The starting design is a 71-residue minibinder that lays two helices against a bacterial family 19 glycoside hydrolase (the sequence shown may be one domain of it).

Target sequence: MFGRFAIAESTLRVVHFIAQMMHESGALTREYENLNYSAQRLAQVWPCRFAPHGPLDPEAYANNPRKLANEVYGGRMGNTAPDDGYDYRGRGLLQLTGKGNYAAATCRVRCSLPGAPDFVREPDAVLAPAWCLAVAAAEWASRGCNELADANDLERITRRVNGGTTGLPERREWLRKTRLAWP

Starting design: MSKEEKIELKRFQILAKSALDFVKDDSSPDEIEENIKKILRLIRLFLKAFGFPEEIVEEILKVIKEILKKY

All structures and outcomes here are model predictions, so experiments might show something different.

On the binder's first helix, Arg11 and Phe12 rest against the target's Trp182, Leu15 meets its Ile18 and Met22, and Phe22 lies between its Ala27 loop and Trp174. On the second helix, Asn35 and Lys38 reach the target's Thr29, while Leu42, Leu45, Phe46 and Phe50 cover a hydrophobic surface that includes its Phe2, Met21, Leu28 and Pro129. Each candidate is made from, and compared with, the best design so far, called the parent sequence.

## Candidate 1

Looking at I14Q+K38Y+L45Q, the predicted binding verdict is unfavorable. The parent's Ile14 touches the target's Leu180 and Ala181, Lys38 hydrogen-bonds to the backbone of its Thr29, and Leu45 covers its Pro129. The candidate has no reliable pose, so its new contacts are unknown. Polar glutamine may cover a proline ring less well than leucine, but that replacement is not isolated.

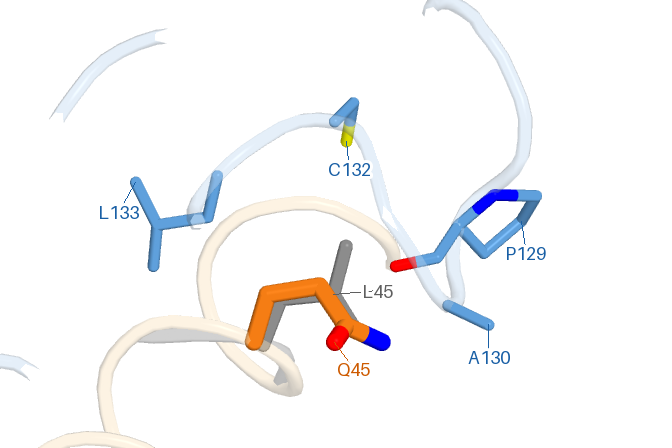
L45Q near the target's Pro129, Cys132 and Leu133, with the old side chain gray, the new one orange and target residues blue. Throughout, dashed lines are the polar contacts of just the one model drawn; the text follows the consensus of the predictions, so the two can differ.

## Candidate 2

Status of R11I+K38Y: predicted affinity falls far below that of the parent sequence. Arg11 lies along the target's Ala181 and Trp182, and short, branched isoleucine may lack the reach to do the same. Lys38's amino group goes too, but without a trustworthy pose neither change can be singled out.

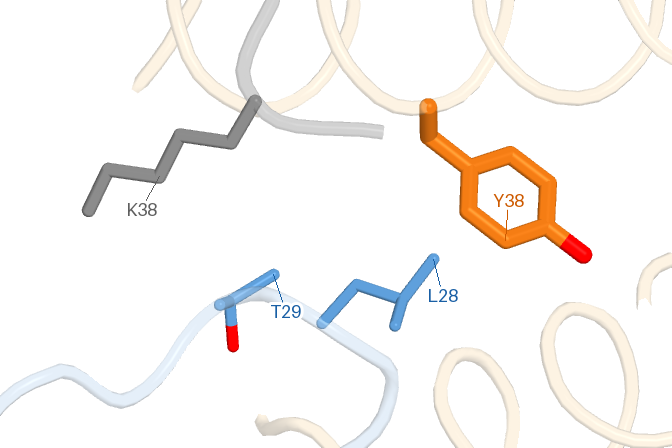
K38Y, overlaid on the earlier design's pose, beside the target's Leu28 and Thr29.

## Candidate 3

Per the model, F12H+N35Q+L45P probably lowers affinity sharply. The replacements alter binder contacts with the target's Trp182, Thr29 and Pro129, respectively, and no clear pose emerges. Proline at 45 is a natural suspect: it cannot donate a backbone hydrogen bond and may distort the second helix.

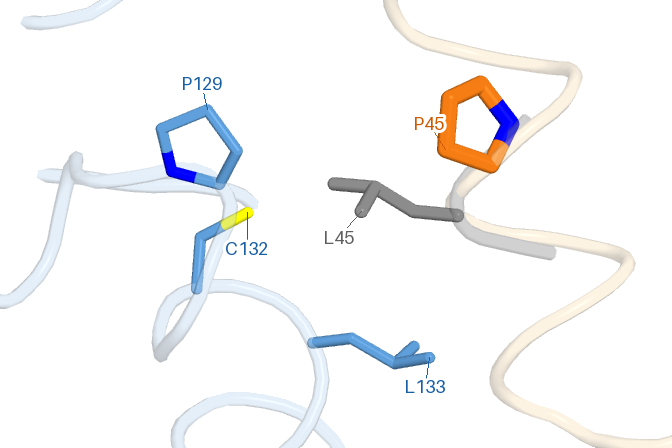
L45P near the target's Pro129, Cys132 and Leu133.

## Candidate 4

With R11S+F12L+F22V+R41V, predicted binding weakens greatly. The binder gives up both long side chains against the target's Trp182, plus the ring spanning its Gly26, Ala27, Glu170 and Trp174. Arg41 only grazes the target in the parent. The candidate's placement is uncertain, but shrinking so many side chains plausibly leaves too little covered.

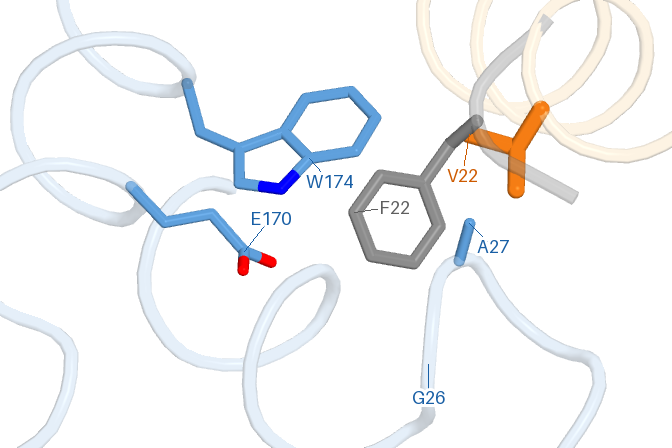
F22V among the target's Gly26, Ala27, Glu170 and Trp174.

## Candidate 5

Looking at F12M+F22V+K38L+L45W, the computed binding verdict is unfavorable. The binder loses its rings beside the target's Trp182 and Trp174, and the side chain bonded to its Thr29, while bulky tryptophan replaces the leucine on its Pro129. No dependable pose results. Every new residue is hydrophobic, which suggests that hydrophobicity cannot substitute for shape.

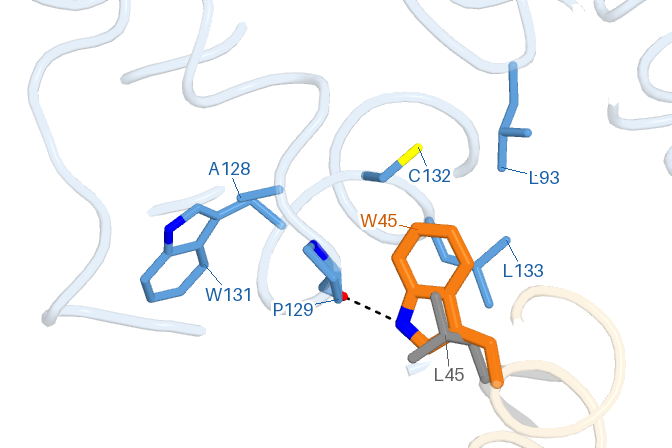
L45W near the target's Leu93, Pro129, Trp131 and Leu133.

## Candidate 6

Status of F12I+L15R: predicted affinity is greatly diminished versus the parent sequence. Leu15 sits on the target's Ile18 and Met22, where arginine's charge would probably be costly to bury. Isoleucine also removes the binder's ring beside the target's Trp182. With the pose unresolved, both explanations remain inferences.

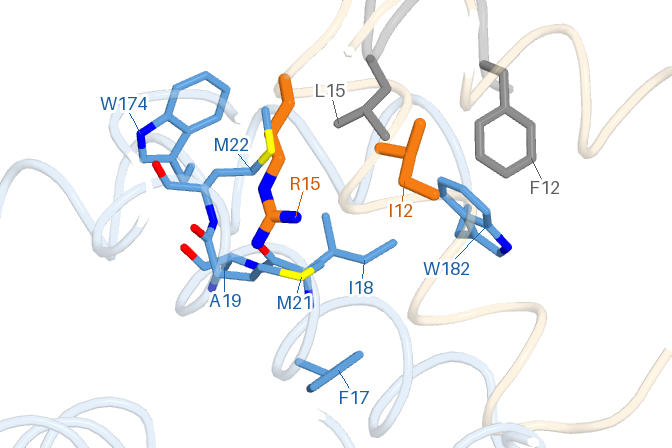
L15R and F12I, overlaid on the earlier design's pose, near the target's Ile18, Met22 and Trp182.

## Candidate 7

Per the model, R11K+L15N+A19G probably reduces affinity a great deal. Lysine keeps the charge beside the target's Trp182, but asparagine brings a polar amide to its Ile18 and Met22, and glycine removes the methyl touching its Ala27. The model cannot place this binder reliably. Poorer hydrophobic contact and a floppier helix could both contribute.

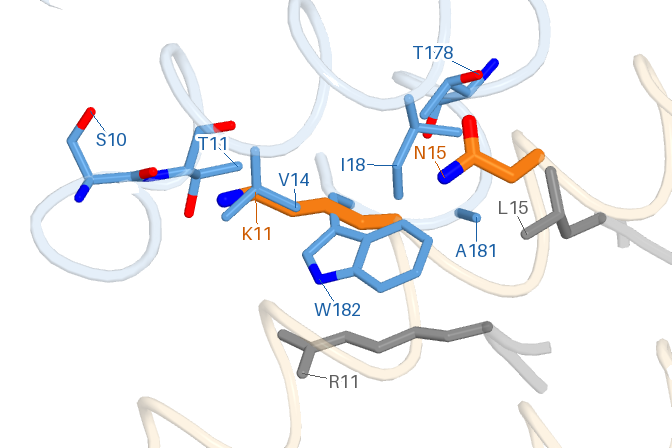
L15N and R11K, overlaid on the earlier design's pose, near the target's Ile18, Ala181 and Trp182.

## Candidate 8

With R11L+A19P, binding is expected to weaken severely. Leucine shortens the side chain lying on the target's Ala181 and Trp182, and proline replaces the alanine facing its Ala27. No convincing pose is found. A proline within the first helix may well disturb it, so this says little about leucine at 11.

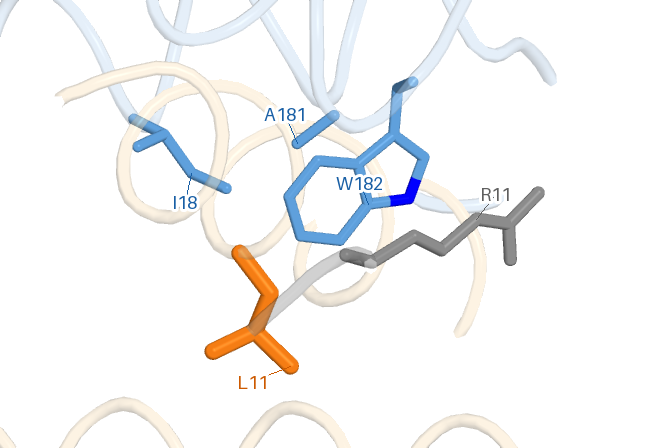
R11L, overlaid on the earlier design's pose, near the target's Ile18, Ala181 and Trp182.

## Candidate 9

Looking at F12V+F22T+K38V+A49E, the predicted binding verdict is strongly unfavorable. Beta-branched residues, which tend to suit helices poorly, replace the binder's contacts with the target's Trp182, Trp174 and Thr29. Glutamate puts a charge where Ala49 meets the target's Phe2. Any of these could matter, and the uncertain pose cannot separate them.

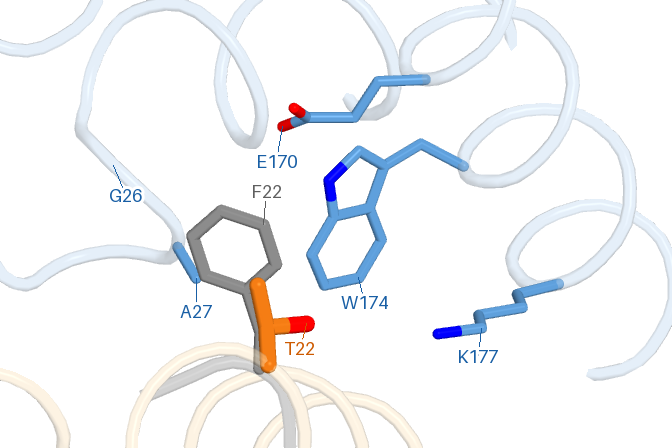
F22T near the target's Ala27, Glu170, Trp174 and Lys177.

## Candidate 10

Status of L15G+S18D+N35S: computed affinity drops far below that of the parent sequence. Glycine removes the side chain facing the target's Ile18 and Met22, aspartate brings charge beside its Trp174, and serine shortens the reach toward its Thr29. The binder finds no settled position, perhaps because glycine and aspartate also weaken the first helix.

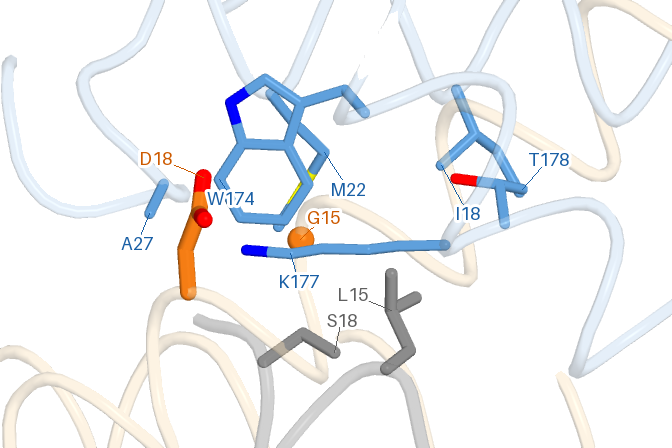
L15G and S18D, overlaid on the earlier design's pose, near the target's Ile18, Met22 and Trp174.

## Candidate 11

Per the model, I14V+A19I+K38E+R41M probably lowers affinity substantially. Valine trims the contact with the target's Leu180 and Ala181, while isoleucine may crowd its Ala27. The other replacements make the second helix more negative near the target's Glu31, which could be repulsive. No credible pose is available to check these ideas, and the starting design remains the parent sequence.

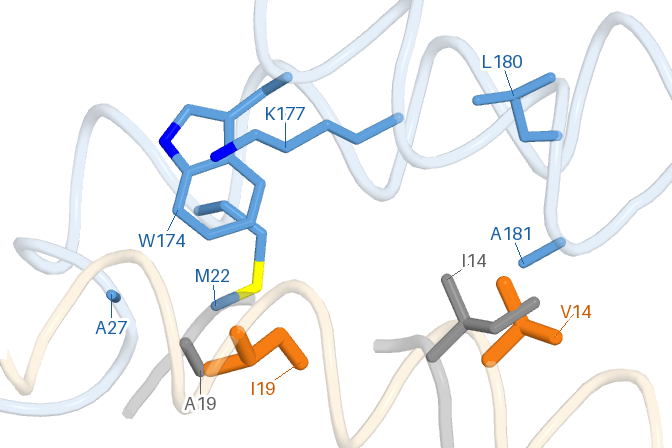
A19I and I14V near the target's Met22, Ala27, Leu180 and Ala181.

## Candidate 12

With S27M+K38Y+L42V, predicted binding improves greatly. The binder's loop residue 27, previously without a steady contact, now rests its methionine on the target's Thr29. Tyr38 trades lysine's hydrogen bond for contact with the target's Leu28 and Glu31, and Val42 keeps Leu28 while exchanging Leu93 for Met21.

Nearby, the binder's Asn35 leaves the target's Thr29 and hydrogen-bonds to its Leu28 backbone, and Arg41 forms a salt bridge with its Glu31. The binder's Leu15 and Phe22 lose the target's Met22 and Gly26, respectively. A better fit around this target loop seems to outweigh those losses. K38Y also appears in candidates 1 and 2, so its value may depend on its companions. All three replacements carry forward.

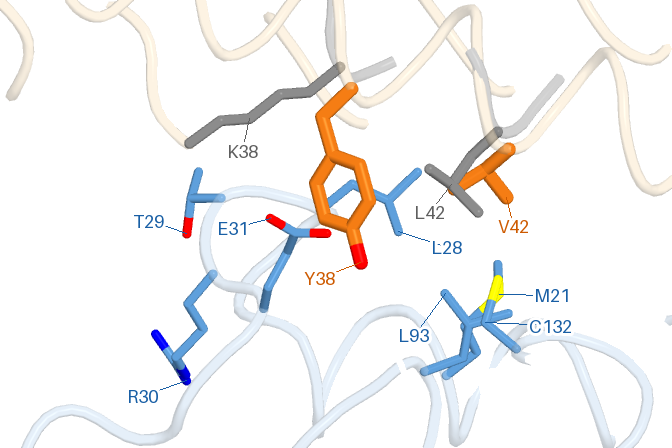
K38Y and L42V near the target's Met21, Leu28, Thr29 and Glu31.

## Candidate 13

Looking at F22K+N35L+Y38S+F46Q, the modelled binding verdict is strongly unfavorable. The parent's Phe46 nestles among the target's Phe2, Phe17, Ile18, Met21 and Leu133, a setting that probably suits glutamine poorly. The binder also loses its rings at 22 and 38 and the amide bonded to the target's Leu28. The pose becomes unreliable, leaving the blame unassigned.

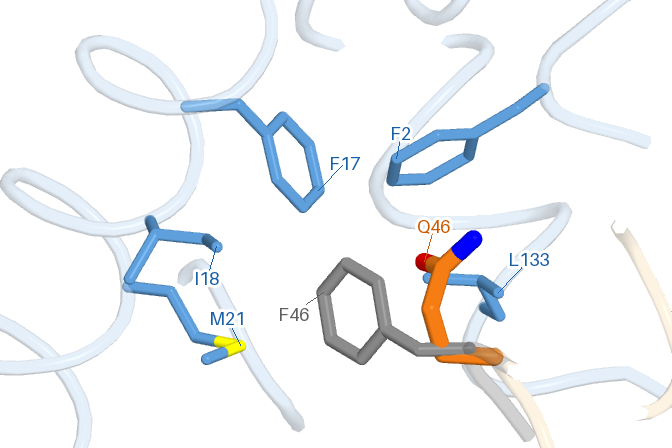
F46Q, overlaid on the earlier design's pose, among the target's Phe2, Phe17, Ile18, Met21 and Leu133.

## Candidate 14

Status of V23L+R41Y: predicted affinity is much diminished versus the parent sequence. Leu23 keeps the target's Thr29 and adds its Ala27, but Tyr41 lies on its Pro129 and the salt bridge to its Glu31 is gone. The binder's Asn35 loses its hydrogen bond, and Tyr38 loses the target's Glu31. Those interactions appear to be worth more than the added packing, which includes the binder's Leu15 regaining the target's Met22.

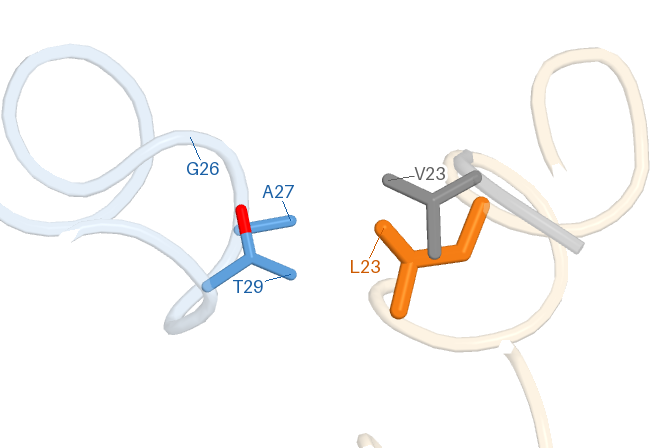
V23L beside the target's Gly26, Ala27 and Thr29.

## Candidate 15

Per the model, R11S+F22E+Y38H+R41K probably lowers affinity. His38 and Lys41 preserve their predecessors' contacts. Ser11 stays on the target's Trp182 and hydrogen-bonds to its Ala181 backbone, and the binder's Glu8 gains a hydrogen bond to that same tryptophan. Glu22 forms a salt bridge with the target's Lys177 but also sits close to its Glu170. That repulsion, together with the lost ring, may outweigh the new bonds.

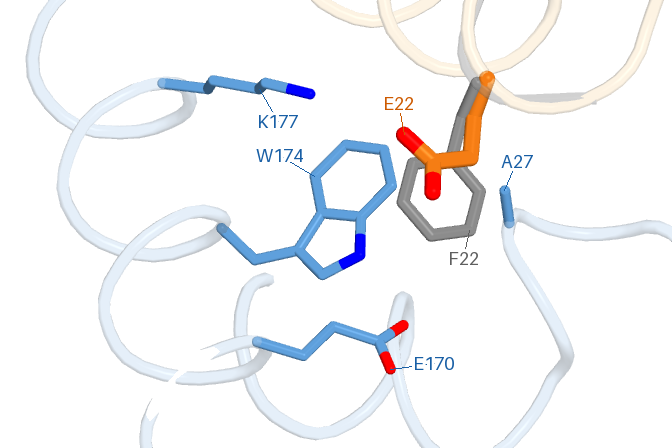
F22E among the target's Ala27, Glu170, Trp174 and Lys177.

## Candidate 16

With I14Q+N35H, computed binding improves. Gln14 touches the target's Ala181 just as isoleucine does. Where Asn35 bonds to the backbone of the target's Leu28, His35 bonds to that of both Ala27 and Leu28 and also leans on Thr29. The binder's Leu15, Ala19 and Val42 pick up the target's Met22, Ala27 and Leu93, respectively. Histidine's combination of a flat ring and hydrogen bonding is the likelier cause, though it is not tested alone. Both replacements join the parent sequence.

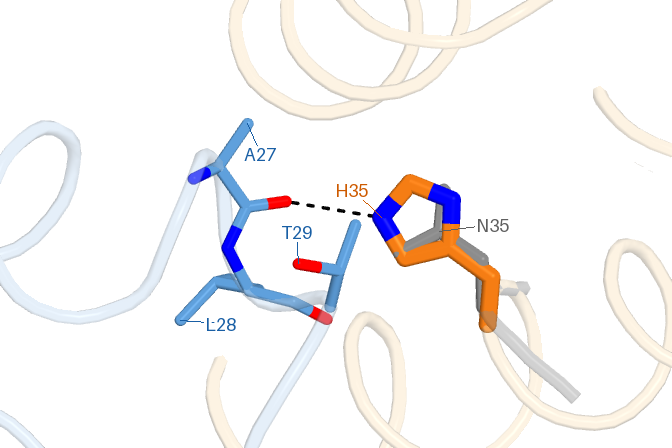
N35H against the target's Ala27, Leu28 and Thr29.

## Candidate 17

Looking at E8R+R11H+L15Y+S18E, the predicted binding verdict is strongly unfavorable. Arg8 settles on the target's Trp182, His11 extends to its Ala181 and Pro183, and Tyr15 adds its Thr178. Glu18 leaves the target's Trp174 for a salt bridge with its Lys177. These mostly added contacts do not explain the outcome, although burying tyrosine's hydroxyl could carry a cost.

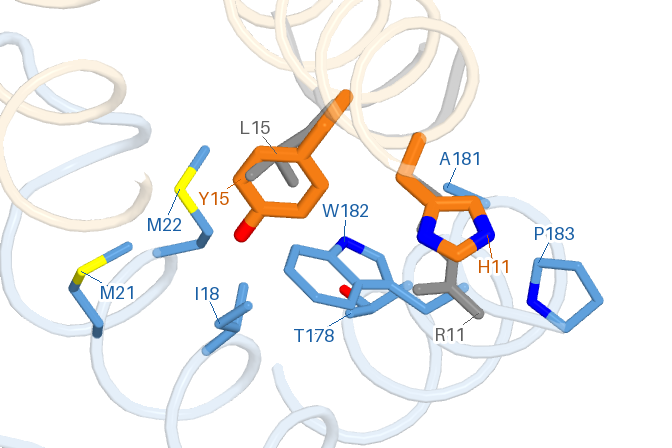
L15Y and R11H near the target's Ile18, Met22, Thr178, Trp182 and Pro183.

## Candidate 18

Status of L15V+S18L+D30E+I32K: predicted affinity is improved over the parent sequence. Val15 touches the target's Trp182 instead of its Ile18 and Met22, and the binder's Ala19 now reaches that methionine. Leu18 lies against the target's Lys177, where Ser18 touches its Trp174. Leucine may suit lysine's hydrocarbon stem, and it favors a helix more than serine does.

The binder's Glu30 and Lys32, like their predecessors, make no steady target contact, and His35 loses its bond to the target's Leu28. The contacts alone do not settle the cause of the gain. All four replacements are kept.

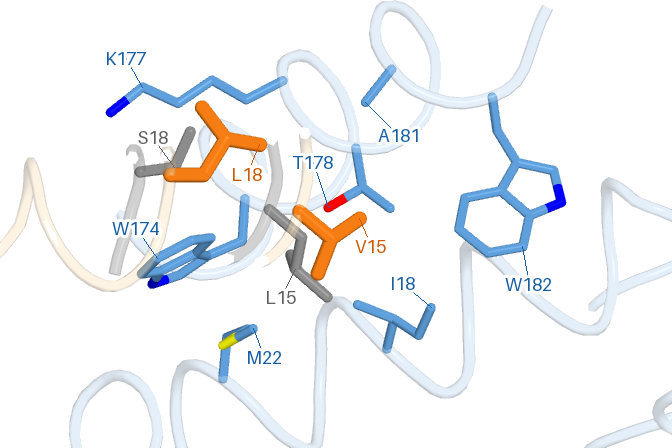
L15V and S18L near the target's Ile18, Met22, Trp174, Lys177 and Trp182.

## What the target favors

The best design is candidate 18, which carries I14Q+L15V+S18L+S27M+D30E+I32K+N35H+K38Y+L42V. It is predicted to bind far better than the start, and its modelled interface is confident.

Final design: MSKEEKIELKRFQQVAKLALDFVKDDMSPEEKEEHIKYILRVIRLFLKAFGFPEEIVEEILKVIKEILKKY

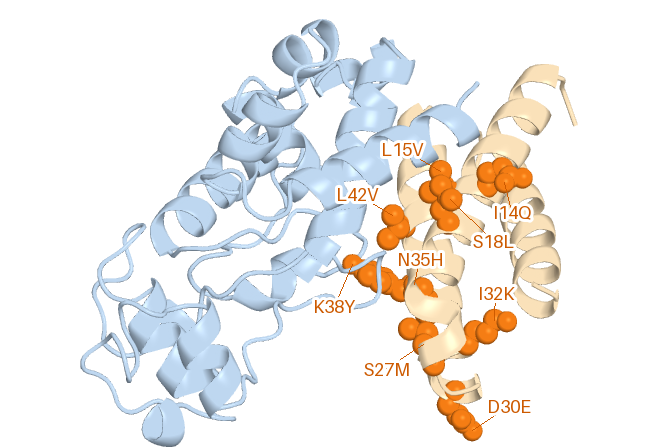
The final complex, with the target pale blue, the binder pale orange and side chains that differ from the start as orange spheres.

Because replacements always come in groups, these preferences are inferences. The predictions most clearly favor a close fit to the target's loop from Ala27 to Glu31. The binder's Val23 and Met27 cover Thr29, His35 hydrogen-bonds to the Ala27 backbone, the Tyr38 ring lies on Leu28 and Glu31, and positively charged Arg41 pairs with Glu31.

Against the target's Phe2, Phe17, Met21, Leu93 and Pro129, the predictions favor hydrophobic binder residues: compact Val42, Leu45, small Ala49, and aromatic Phe46 and Phe50, though the last is never varied. On the first helix, they favor keeping Arg11 and Phe12 at the target's Trp182 and Phe22 at its Trp174, with aliphatic residues at 15 and 18 and alanine at 19. Position 14 tolerates polar glutamine.

The predictions argue against proline or glycine within the helices, polar or charged side chains at binder positions 15, 45, 46 and 49, and giving up the ring at 22 or the positive charge at 41. Extra contacts are no guarantee: both candidates that form a salt bridge with the target's Lys177 are predicted to bind less well than their parents.